The surface in question is a patch of loops and neighbouring helical residues on a phage repressor protein from Halococcus. The binder that is to cover it is a nanobody of 123 residues.

Target sequence, possibly one domain of the protein: MDYPILQFLADLDGYWIKPASMCLNLPYGRQAVASHCATLAEHGLVERHTDVAAYRIVEKGRAYLQNELSVEDLRETSDENDKDEDEDGDESG

Starting nanobody: QVQLVESGGGLVQAGGSLRLSCAASGSLSSFGIMGWYRQAPGKERELVAAIDYDGRTDYADSVKGRFTISRDNAKNTVYLQMNSLKPEDTAVYYCNFDDDIIPPTGEPAPEYWGKGTPVTVSS

The two are predicted to dock like this:
Amino acid sequence: MDYPILQFLADLDGYWIKPASMCLNLPYGRQAVASHCATLAEHGLVERHTDVAAYRIVEKGRAYLQNELSVEDLRETSDENDKDEDEDGDESG
Amino acid sequence: QVQLVESGGGLVQAGGSLRLSCAASGSLSSFGIMGWYRQAPGKERELVAAIDYDGRTDYADSVKGRFTISRDNAKNTVYLQMNSLKPEDTAVYYCNFDDDIIPPTGEPAPEYWGKGTPVTVSS
Repeated sequence: MDYPILQFLADLDGYWIKPASMCLNLPYGRQAVASHCATLAEHGLVERHTDVAAYRIVEKGRAYLQNELSVEDLRETSDENDKDEDEDGDESG
Repeated sequence: QVQLVESGGGLVQAGGSLRLSCAASGSLSSFGIMGWYRQAPGKERELVAAIDYDGRTDYADSVKGRFTISRDNAKNTVYLQMNSLKPEDTAVYYCNFDDDIIPPTGEPAPEYWGKGTPVTVSS
């Protein structure tokens, strides 16, 4: 859930987005999106607006998203000869 | 300043239908998410249906296939067609308008709520 939320906010960089709008564009319930946005804000990955429950991505969140993508990309390249990936393997599954 | 006025509530037998309307008075400078929420006695307010400027909709699982939200942007009005009503649909229904995307340098508009329209579904 965190990854799709961060990517959605990164695509609308600079804008403040409410969970209601996110849940219209992501396959998650409104309560779940709101709870995860609050958690992301507590960890400094997004910023909550001072007056309303609206969020935007900040530099730490962008760095987290980019680092996760880079790790995933390198891992998948290393495992490219494994066609029958285990579900419990690292990013082979 | 925006005021939301609900209408169309009332008493109906199970299996019946009602159409709720919510008209916005005042100027809506930009379109946001309009929606219907409901609150039964002793329960928390819950989303029933929402519709954005482009017509994308979201429904509570309990009303999918029975309720239809629609929007007339020219009249600043949102409708809720409620079919196949059940006693568990009994609640006060509230209209809501909320700007869902705030520009980087803009201030958020306040969220607007109607006063509610009661719906009672008898068996």

Every structure here is a model, and every verdict on binding is computed from a modelled interface rather than measured. Each step makes substitutions in the best binder so far, called the parent, and is compared with it. Numbering runs sequentially along each chain, without an antibody scheme. The first parent has no reliable placement on the target.

## Step 1: Position 98

How does D98K rate: better binder, worse binder, or equivalent?

Prediction: Worse binder. Lysine replaces aspartate in CDR3, turning a negative charge positive. Neither version settles into a trustworthy pose, so contacts cannot explain the result. The parent keeps Asp98.

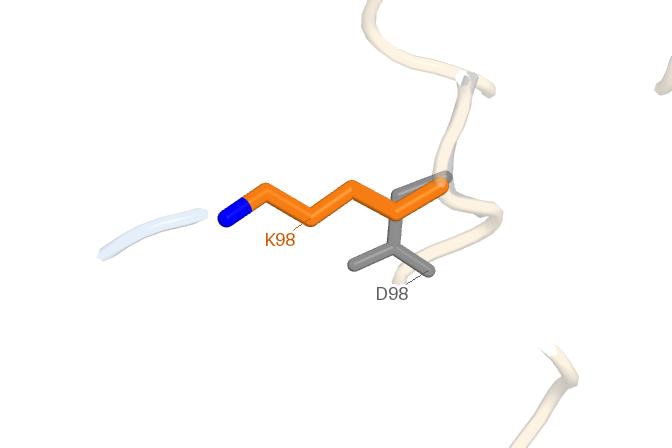
D98K, with the old binder laid onto the new pose, the old side chain gray and the new one orange; target residues, blue in these close-ups, are too distant to be drawn here. Only one of the repeated predictions is pictured each time, with dashes for its possible hydrogen bonds; the text follows the consensus of the predictions, so the two can differ.

## Step 2: Position 56

Does R56T strengthen the binder's hold on the target?

Prediction: No, binding gets weaker. A long, positive side chain in CDR2 becomes short and neutral. The placement remains uncertain, leaving no dependable contacts to compare, and Arg56 stays.

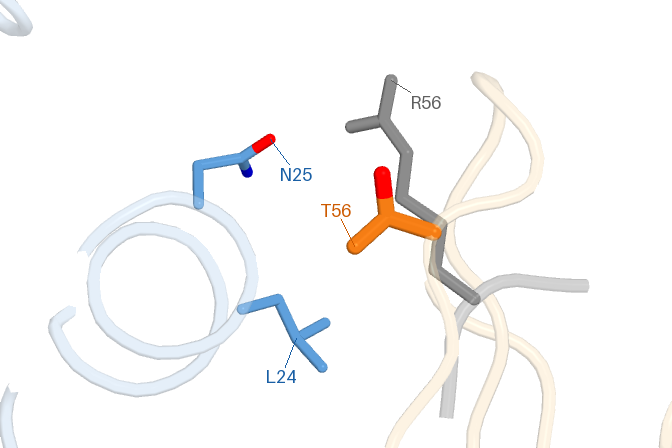
R56T beside target Leu24 and Asn25.

## Step 3: Positions 56, 101 and 104

In plain terms, does R56Y/I101V/P104W help or harm binding?

Prediction: It harms. Aromatic rings enter CDR2 and CDR3, while position 101 loses a carbon. The added bulk yields no reliable pose, and the loss cannot be assigned to any one substitution. The parent is unchanged.

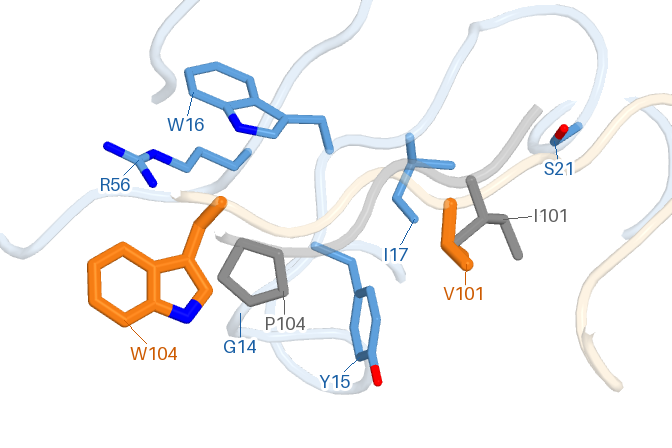
P104W and I101V with target Gly14 through Ile17, Ser21 and Arg56.

## Step 4: Positions 58, 102 and 103

Is binding worse or better with D58Y/I102Y/P103Y?

Prediction: Worse. Tyrosines replace an acid in CDR2 and adjacent nonpolar residues in CDR3. Tyrosine can both pack and hydrogen bond, but the model still cannot place the binder with confidence. None is kept.

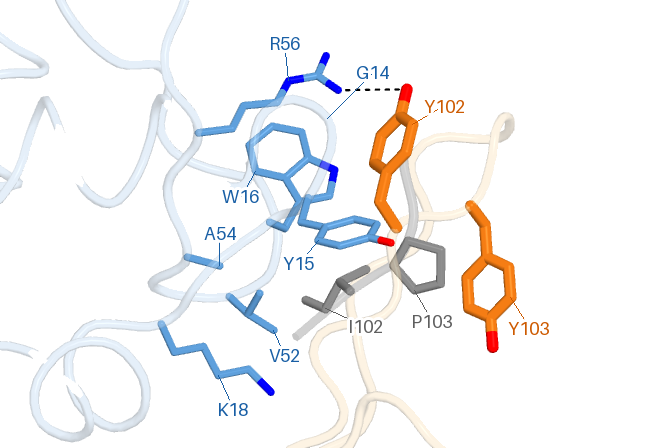
I102Y and P103Y with target Gly14, Tyr15, Trp16, Lys18, Val52, Ala54 and Arg56.

## Step 5: Position 58

Does D58E give a better binder, a worse binder, or an equivalent one?

Prediction: Better binder. A well-defined pose appears, in which Glu58 of CDR2 forms a salt bridge with target Arg30 and rests against target Cys23. Glutamate keeps aspartate's charge on a longer side chain, which may make the pairing with arginine easier. This design becomes the parent.

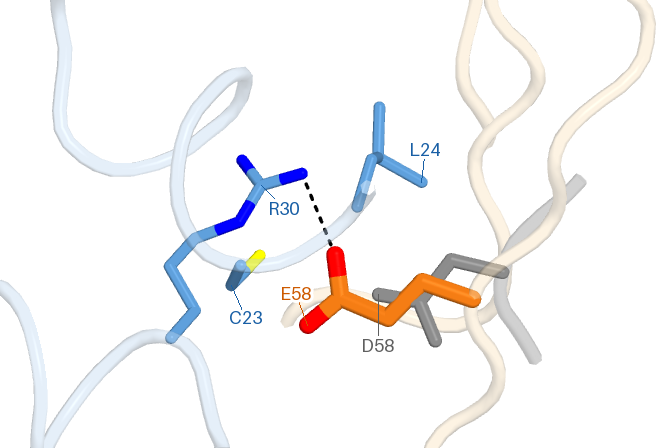
D58E with target Cys23, Leu24 and Arg30.

## Step 6: Position 102

Does I102M tighten the grip on the target?

Prediction: No, it loosens it. In the parent, Ile102 of CDR3 lies against target Trp16, and their backbones share a hydrogen bond. With methionine, the whole pose becomes uncertain. The stiffer, branched isoleucine may help hold the backbone in position for that pairing, and it stays.

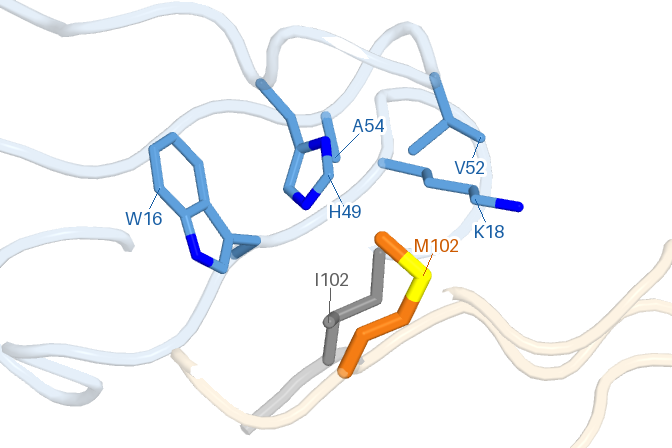
I102M laid onto the parent's pose, with target Trp16, Lys18, His49, Val52 and Ala54.

## Step 7: Position 99

Put simply, does D99E help or harm binding?

Prediction: It helps. This CDR3 residue keeps its negative charge and gains length, yet it only grazes target Lys18 before and after. The contacts do not account for the gain. Glu99 is carried forward.

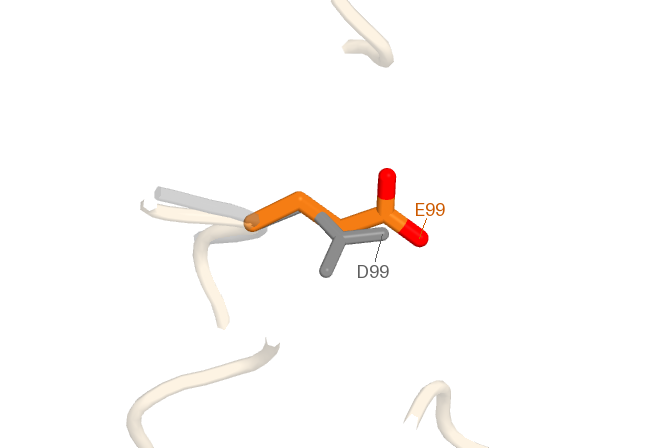
D99E, with no target residue near enough to be drawn.

## Step 8: Positions 56, 100 and 101

Is binding worse or better with R56K/D100Y/I101V?

Prediction: Worse. Lys56 keeps arginine's hydrogen bond to target Asn25 but no longer packs against it. Tyr100 preserves the backbone hydrogen bond with target Lys18 and lies against target Lys18, Ala20 and Ser21, but gives up aspartate's hydrogen bond to Ser21. Val101 still meets target Tyr15 and Ile17. The lost interactions may outweigh the ring's added packing, though the substitutions cannot be separated. The parent stands.

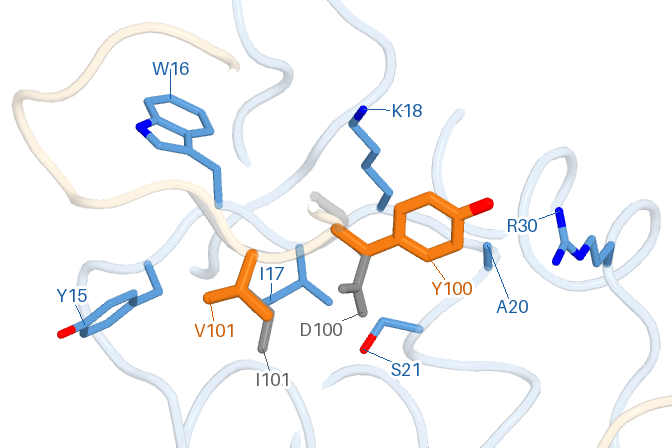
D100Y and I101V with target Tyr15 through Lys18, Ala20, Ser21 and Arg30.

## Step 9: Position 56

How does R56L compare: better binder, worse binder, or equivalent?

Prediction: About equivalent. Arg56 packs against target Asn25 and hydrogen bonds to it, whereas Leu56 leans on target Leu24. Binder Glu58 also gains packing against target Arg30. The new packing seems to offset the lost polar contact. Without a clear gain, the parent keeps Arg56.

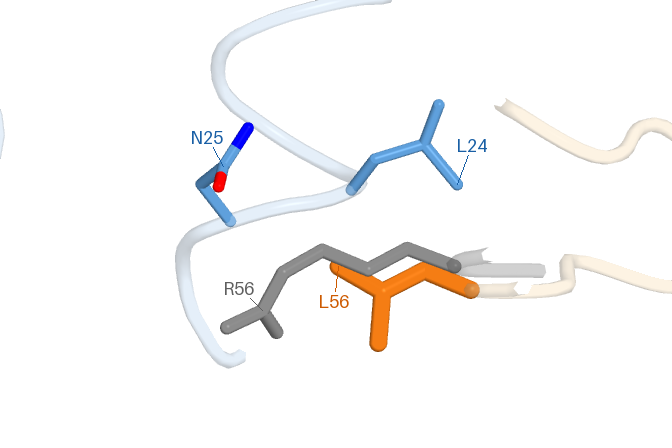
R56L beside target Leu24 and Asn25.

## Step 10: Positions 58, 100 and 103

Does E58D/D100G/P103G strengthen the hold on the target?

Prediction: No, binding gets weaker. Asp58 still bridges to target Arg30 and also touches target Cys23, so the shorter acid can reach. Gly100 keeps the backbone bond with target Lys18 but loses both the hydrogen bond and the packing with target Ser21. Gly103, like the proline, only skims target Gly14 through Trp16.

Elsewhere, binder Ile102 gains target His49, but binder Pro104 and Pro108 come away from target Gly14 and Val52, respectively. The glycines may loosen CDR3, although no substitution is isolated. All are dropped.

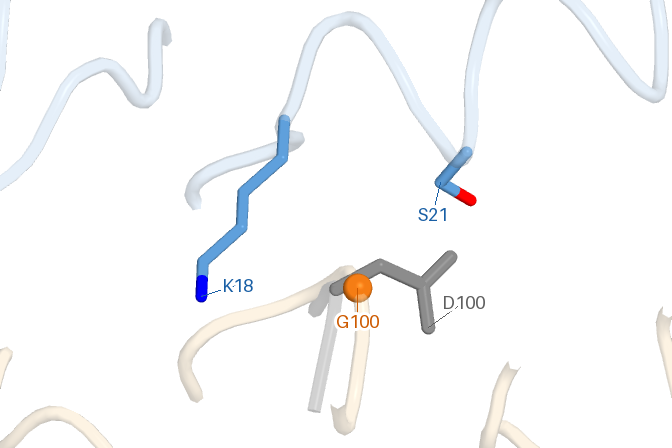
D100G with target Lys18 and Ser21.

## Step 11: Position 57

In plain terms, does T57V help or harm binding?

Prediction: Neither, really. Valine has nearly the shape of threonine, with a methyl in place of the hydroxyl. Both merely brush target Leu24, so this CDR2 side chain appears to contribute little directly. The parent keeps Thr57.

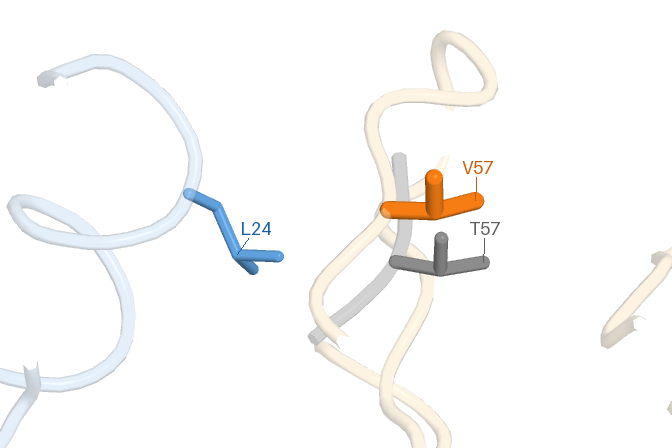
T57V near target Leu24.

## Step 12: Position 33

Is binding worse or better with I33V?

Prediction: Worse. Ile33 in CDR1 covers target Ala20, Ser21 and Leu24 on the helical part of the site. The shorter valine reaches only Leu24. That lost coverage plausibly costs binding in this particular parent, which keeps Ile33.

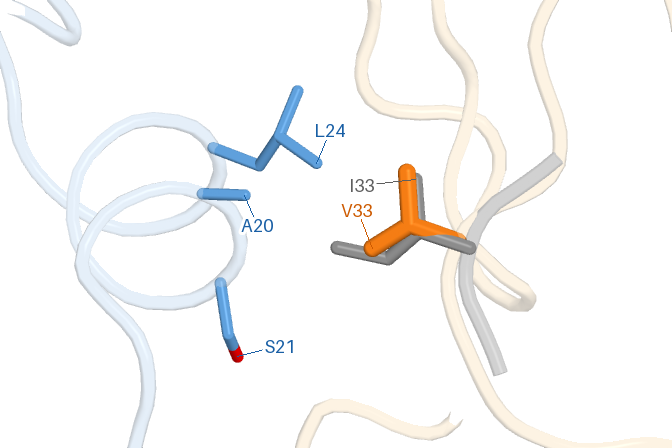
I33V with target Ala20, Ser21 and Leu24.

## Step 13: Position 104

Does P104G give a better binder, a worse binder, or an equivalent one?

Prediction: Worse binder. The Pro104 ring in CDR3 sits against target Gly14 and Tyr15. Glycine trades that packing for a backbone hydrogen bond with Gly14, while binder Pro103 picks up target Tyr15 and binder Glu58 packs against target Arg30. These gains apparently fail to repay the loss of proline's fit and rigidity. Pro104 stays.

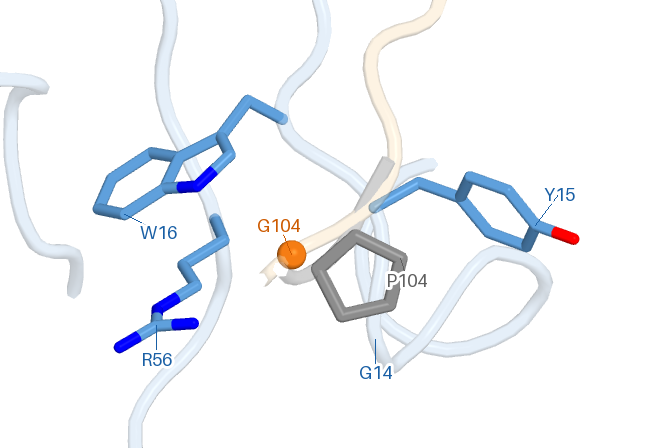
P104G with target Gly14, Tyr15, Trp16 and Arg56.

## Step 14: Position 100

Does D100T strengthen the binder's hold on the target?

Prediction: Yes, it strengthens binding. Threonine retains the backbone bond with target Lys18 and the hydrogen bond to target Ser21, while its packing shifts from Ser21 to Lys18. A small hydroxyl-bearing side chain seems to suit this spot, satisfying the serine while offering nonpolar surface to the lysine.

Packing also appears between binder Phe31 and target Tyr15, binder Asp52 and target Leu24, and binder Glu58 and target Arg30. Thr100 joins the parent.

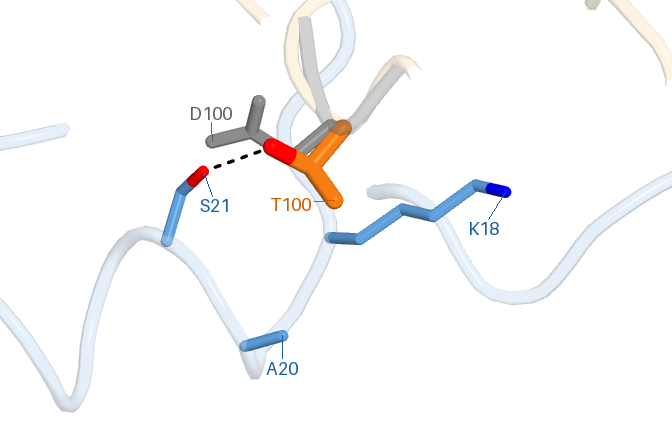
D100T with target Lys18, Ala20 and Ser21.

## Step 15: Positions 58, 103 and 108

Put simply, does E58K/P103D/P108G help or harm binding?

Prediction: It harms, by a large margin. Lys58 loses the salt bridge and packing with target Arg30, instead hydrogen bonding to the backbone of target Cys23 and Tyr28 and touching target Leu24. Asp103 gives up proline's packing on target Tyr15. Gly108 leaves target Val52 and only grazes target His49.

Binder Asp52 and Arg56 also lose packing around target Leu24 and Asn25. New contacts from binder Thr100 to target Ser21 and binder Gly106 to target His49 do not compensate. A positive charge near the target's arginine is a likely culprit, but the proline losses may matter too. The parent stands.

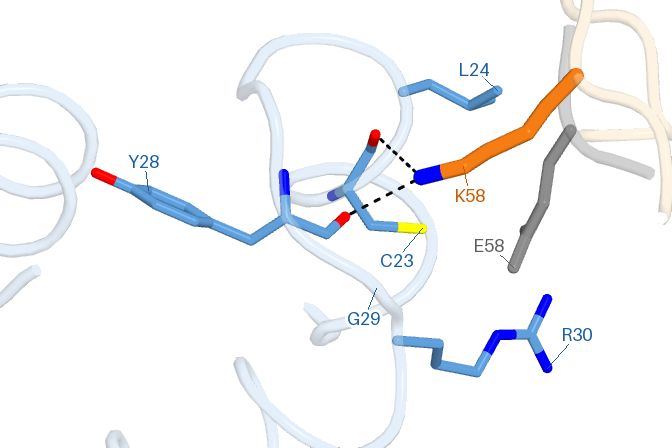
E58K with target Cys23, Leu24, Tyr28, Gly29 and Arg30.

## Step 16: Positions 56 and 105

Is binding worse or better with R56L/T105G?

Prediction: Better. Leu56 gives up arginine's hydrogen bond to target Asn25 but keeps the packing against target Leu24 and Asn25. Position 105 in CDR3 has no lasting target contact as either residue. R56L alone was about neutral in step 9, so the gain may come from glycine's backbone freedom, from the combination, or from a parent that now contains Thr100. Both substitutions are carried forward.

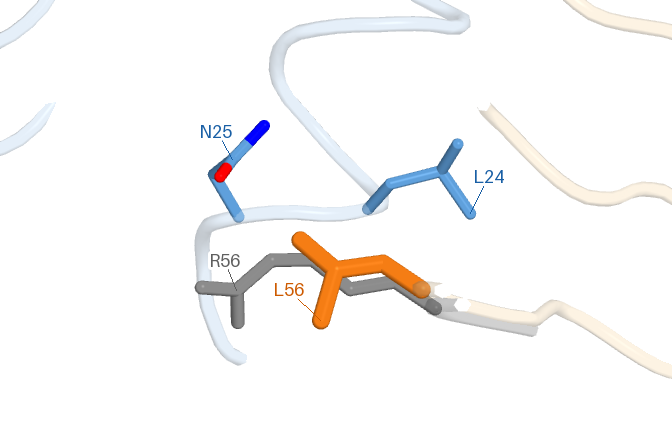
R56L beside target Leu24 and Asn25.

## Step 17: Positions 101 and 108

How does I101L/P108V rate: better binder, worse binder, or equivalent?

Prediction: Worse binder. Leu101 still packs on target Tyr15 and Ile17 but loses isoleucine's contact with target Ser21. Val108 meets target His49 and Val52, just as proline does. Both substitutions stay nonpolar, so the cost may lie in altered branching at 101 or lost ring constraint at 108. Neither is kept.

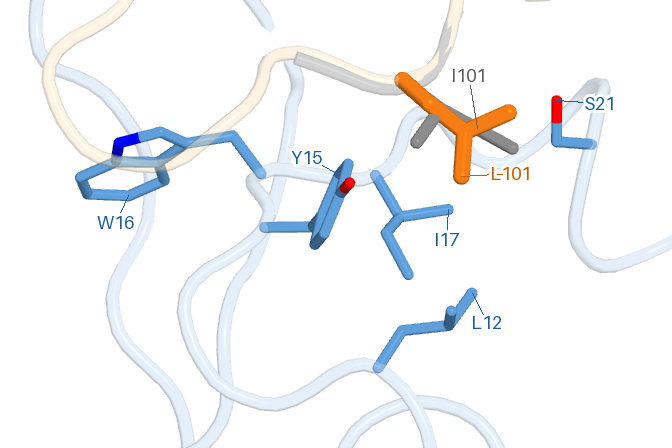
I101L with target Leu12, Tyr15, Trp16, Ile17 and Ser21.

## Step 18: Positions 31, 33 and 57

Does F31N/I33V/T57V tighten the grip on the target?

Prediction: Yes, it strengthens binding. The contacts do not show why. Asn31 in CDR1 loses phenylalanine's packing on target Tyr15, Val33 only brushes target Ala20, Ser21 and Leu24, and Val57 remains marginal at target Leu24. In an earlier parent, I33V alone was unfavorable and T57V about neutral. F31N is never tested alone, so the credit belongs to the combination, which is kept.

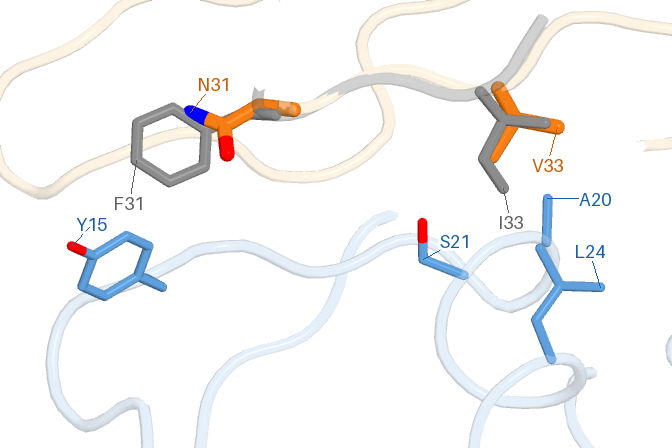
I33V and F31N with target Tyr15, Ala20, Ser21 and Leu24.

## What the target wants

The best design overall comes from step 18 and carries F31N/I33V/R56L/T57V/D58E/D99E/D100T/T105G. It has a confidently modelled interface and is predicted to bind far better than the start.

Final nanobody: QVQLVESGGGLVQAGGSLRLSCAASGSLSSNGVMGWYRQAPGKERELVAAIDYDGLVEYADSVKGRFTISRDNAKNTVYLQMNSLKPEDTAVYYCNFDETIIPPGGEPAPEYWGKGTPVTVSS

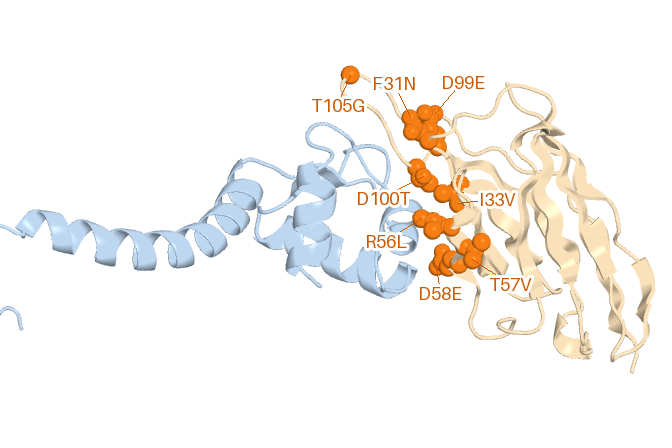
The whole final complex, with the target pale blue, the binder pale orange and the side chains that differ from the start as orange spheres.

The predictions favor acids opposite the target's positive side chains. Binder Glu58 pairs with target Arg30, which also receives a hydrogen bond from framework Tyr37 and packing from framework Leu47. Binder Asp98 forms a salt bridge with target Lys18, which may explain in hindsight why lysine fares poorly at 98.

In CDR3, they favor backbone pairing supported by compact side chains. Binder Thr100 pairs with the backbone of target Lys18 and hydrogen bonds to target Ser21. Binder Ile101 covers target Tyr15, Ile17 and Ser21, and binder Ile102 pairs with target Trp16. The binder's Pro103 and Pro104 fit against target Tyr15, Pro104 also against Gly14, and its Pro108 lies on target His49 and Val52.

Target Leu24 takes packing from binder Asp52 and Leu56, and position 56 does not appear to need a charge. The favored binder residues at 31, 33, 57, 99 and 105 make little direct contact, so they offer no simple rule.

The predictions argue against lysine at 98, methionine at 102 and glycine at 104. With less certainty, since these come in groups, they also disfavor lysine at 58, extra aromatic bulk in CDR3, and replacing Ile101, Pro103 or Pro108.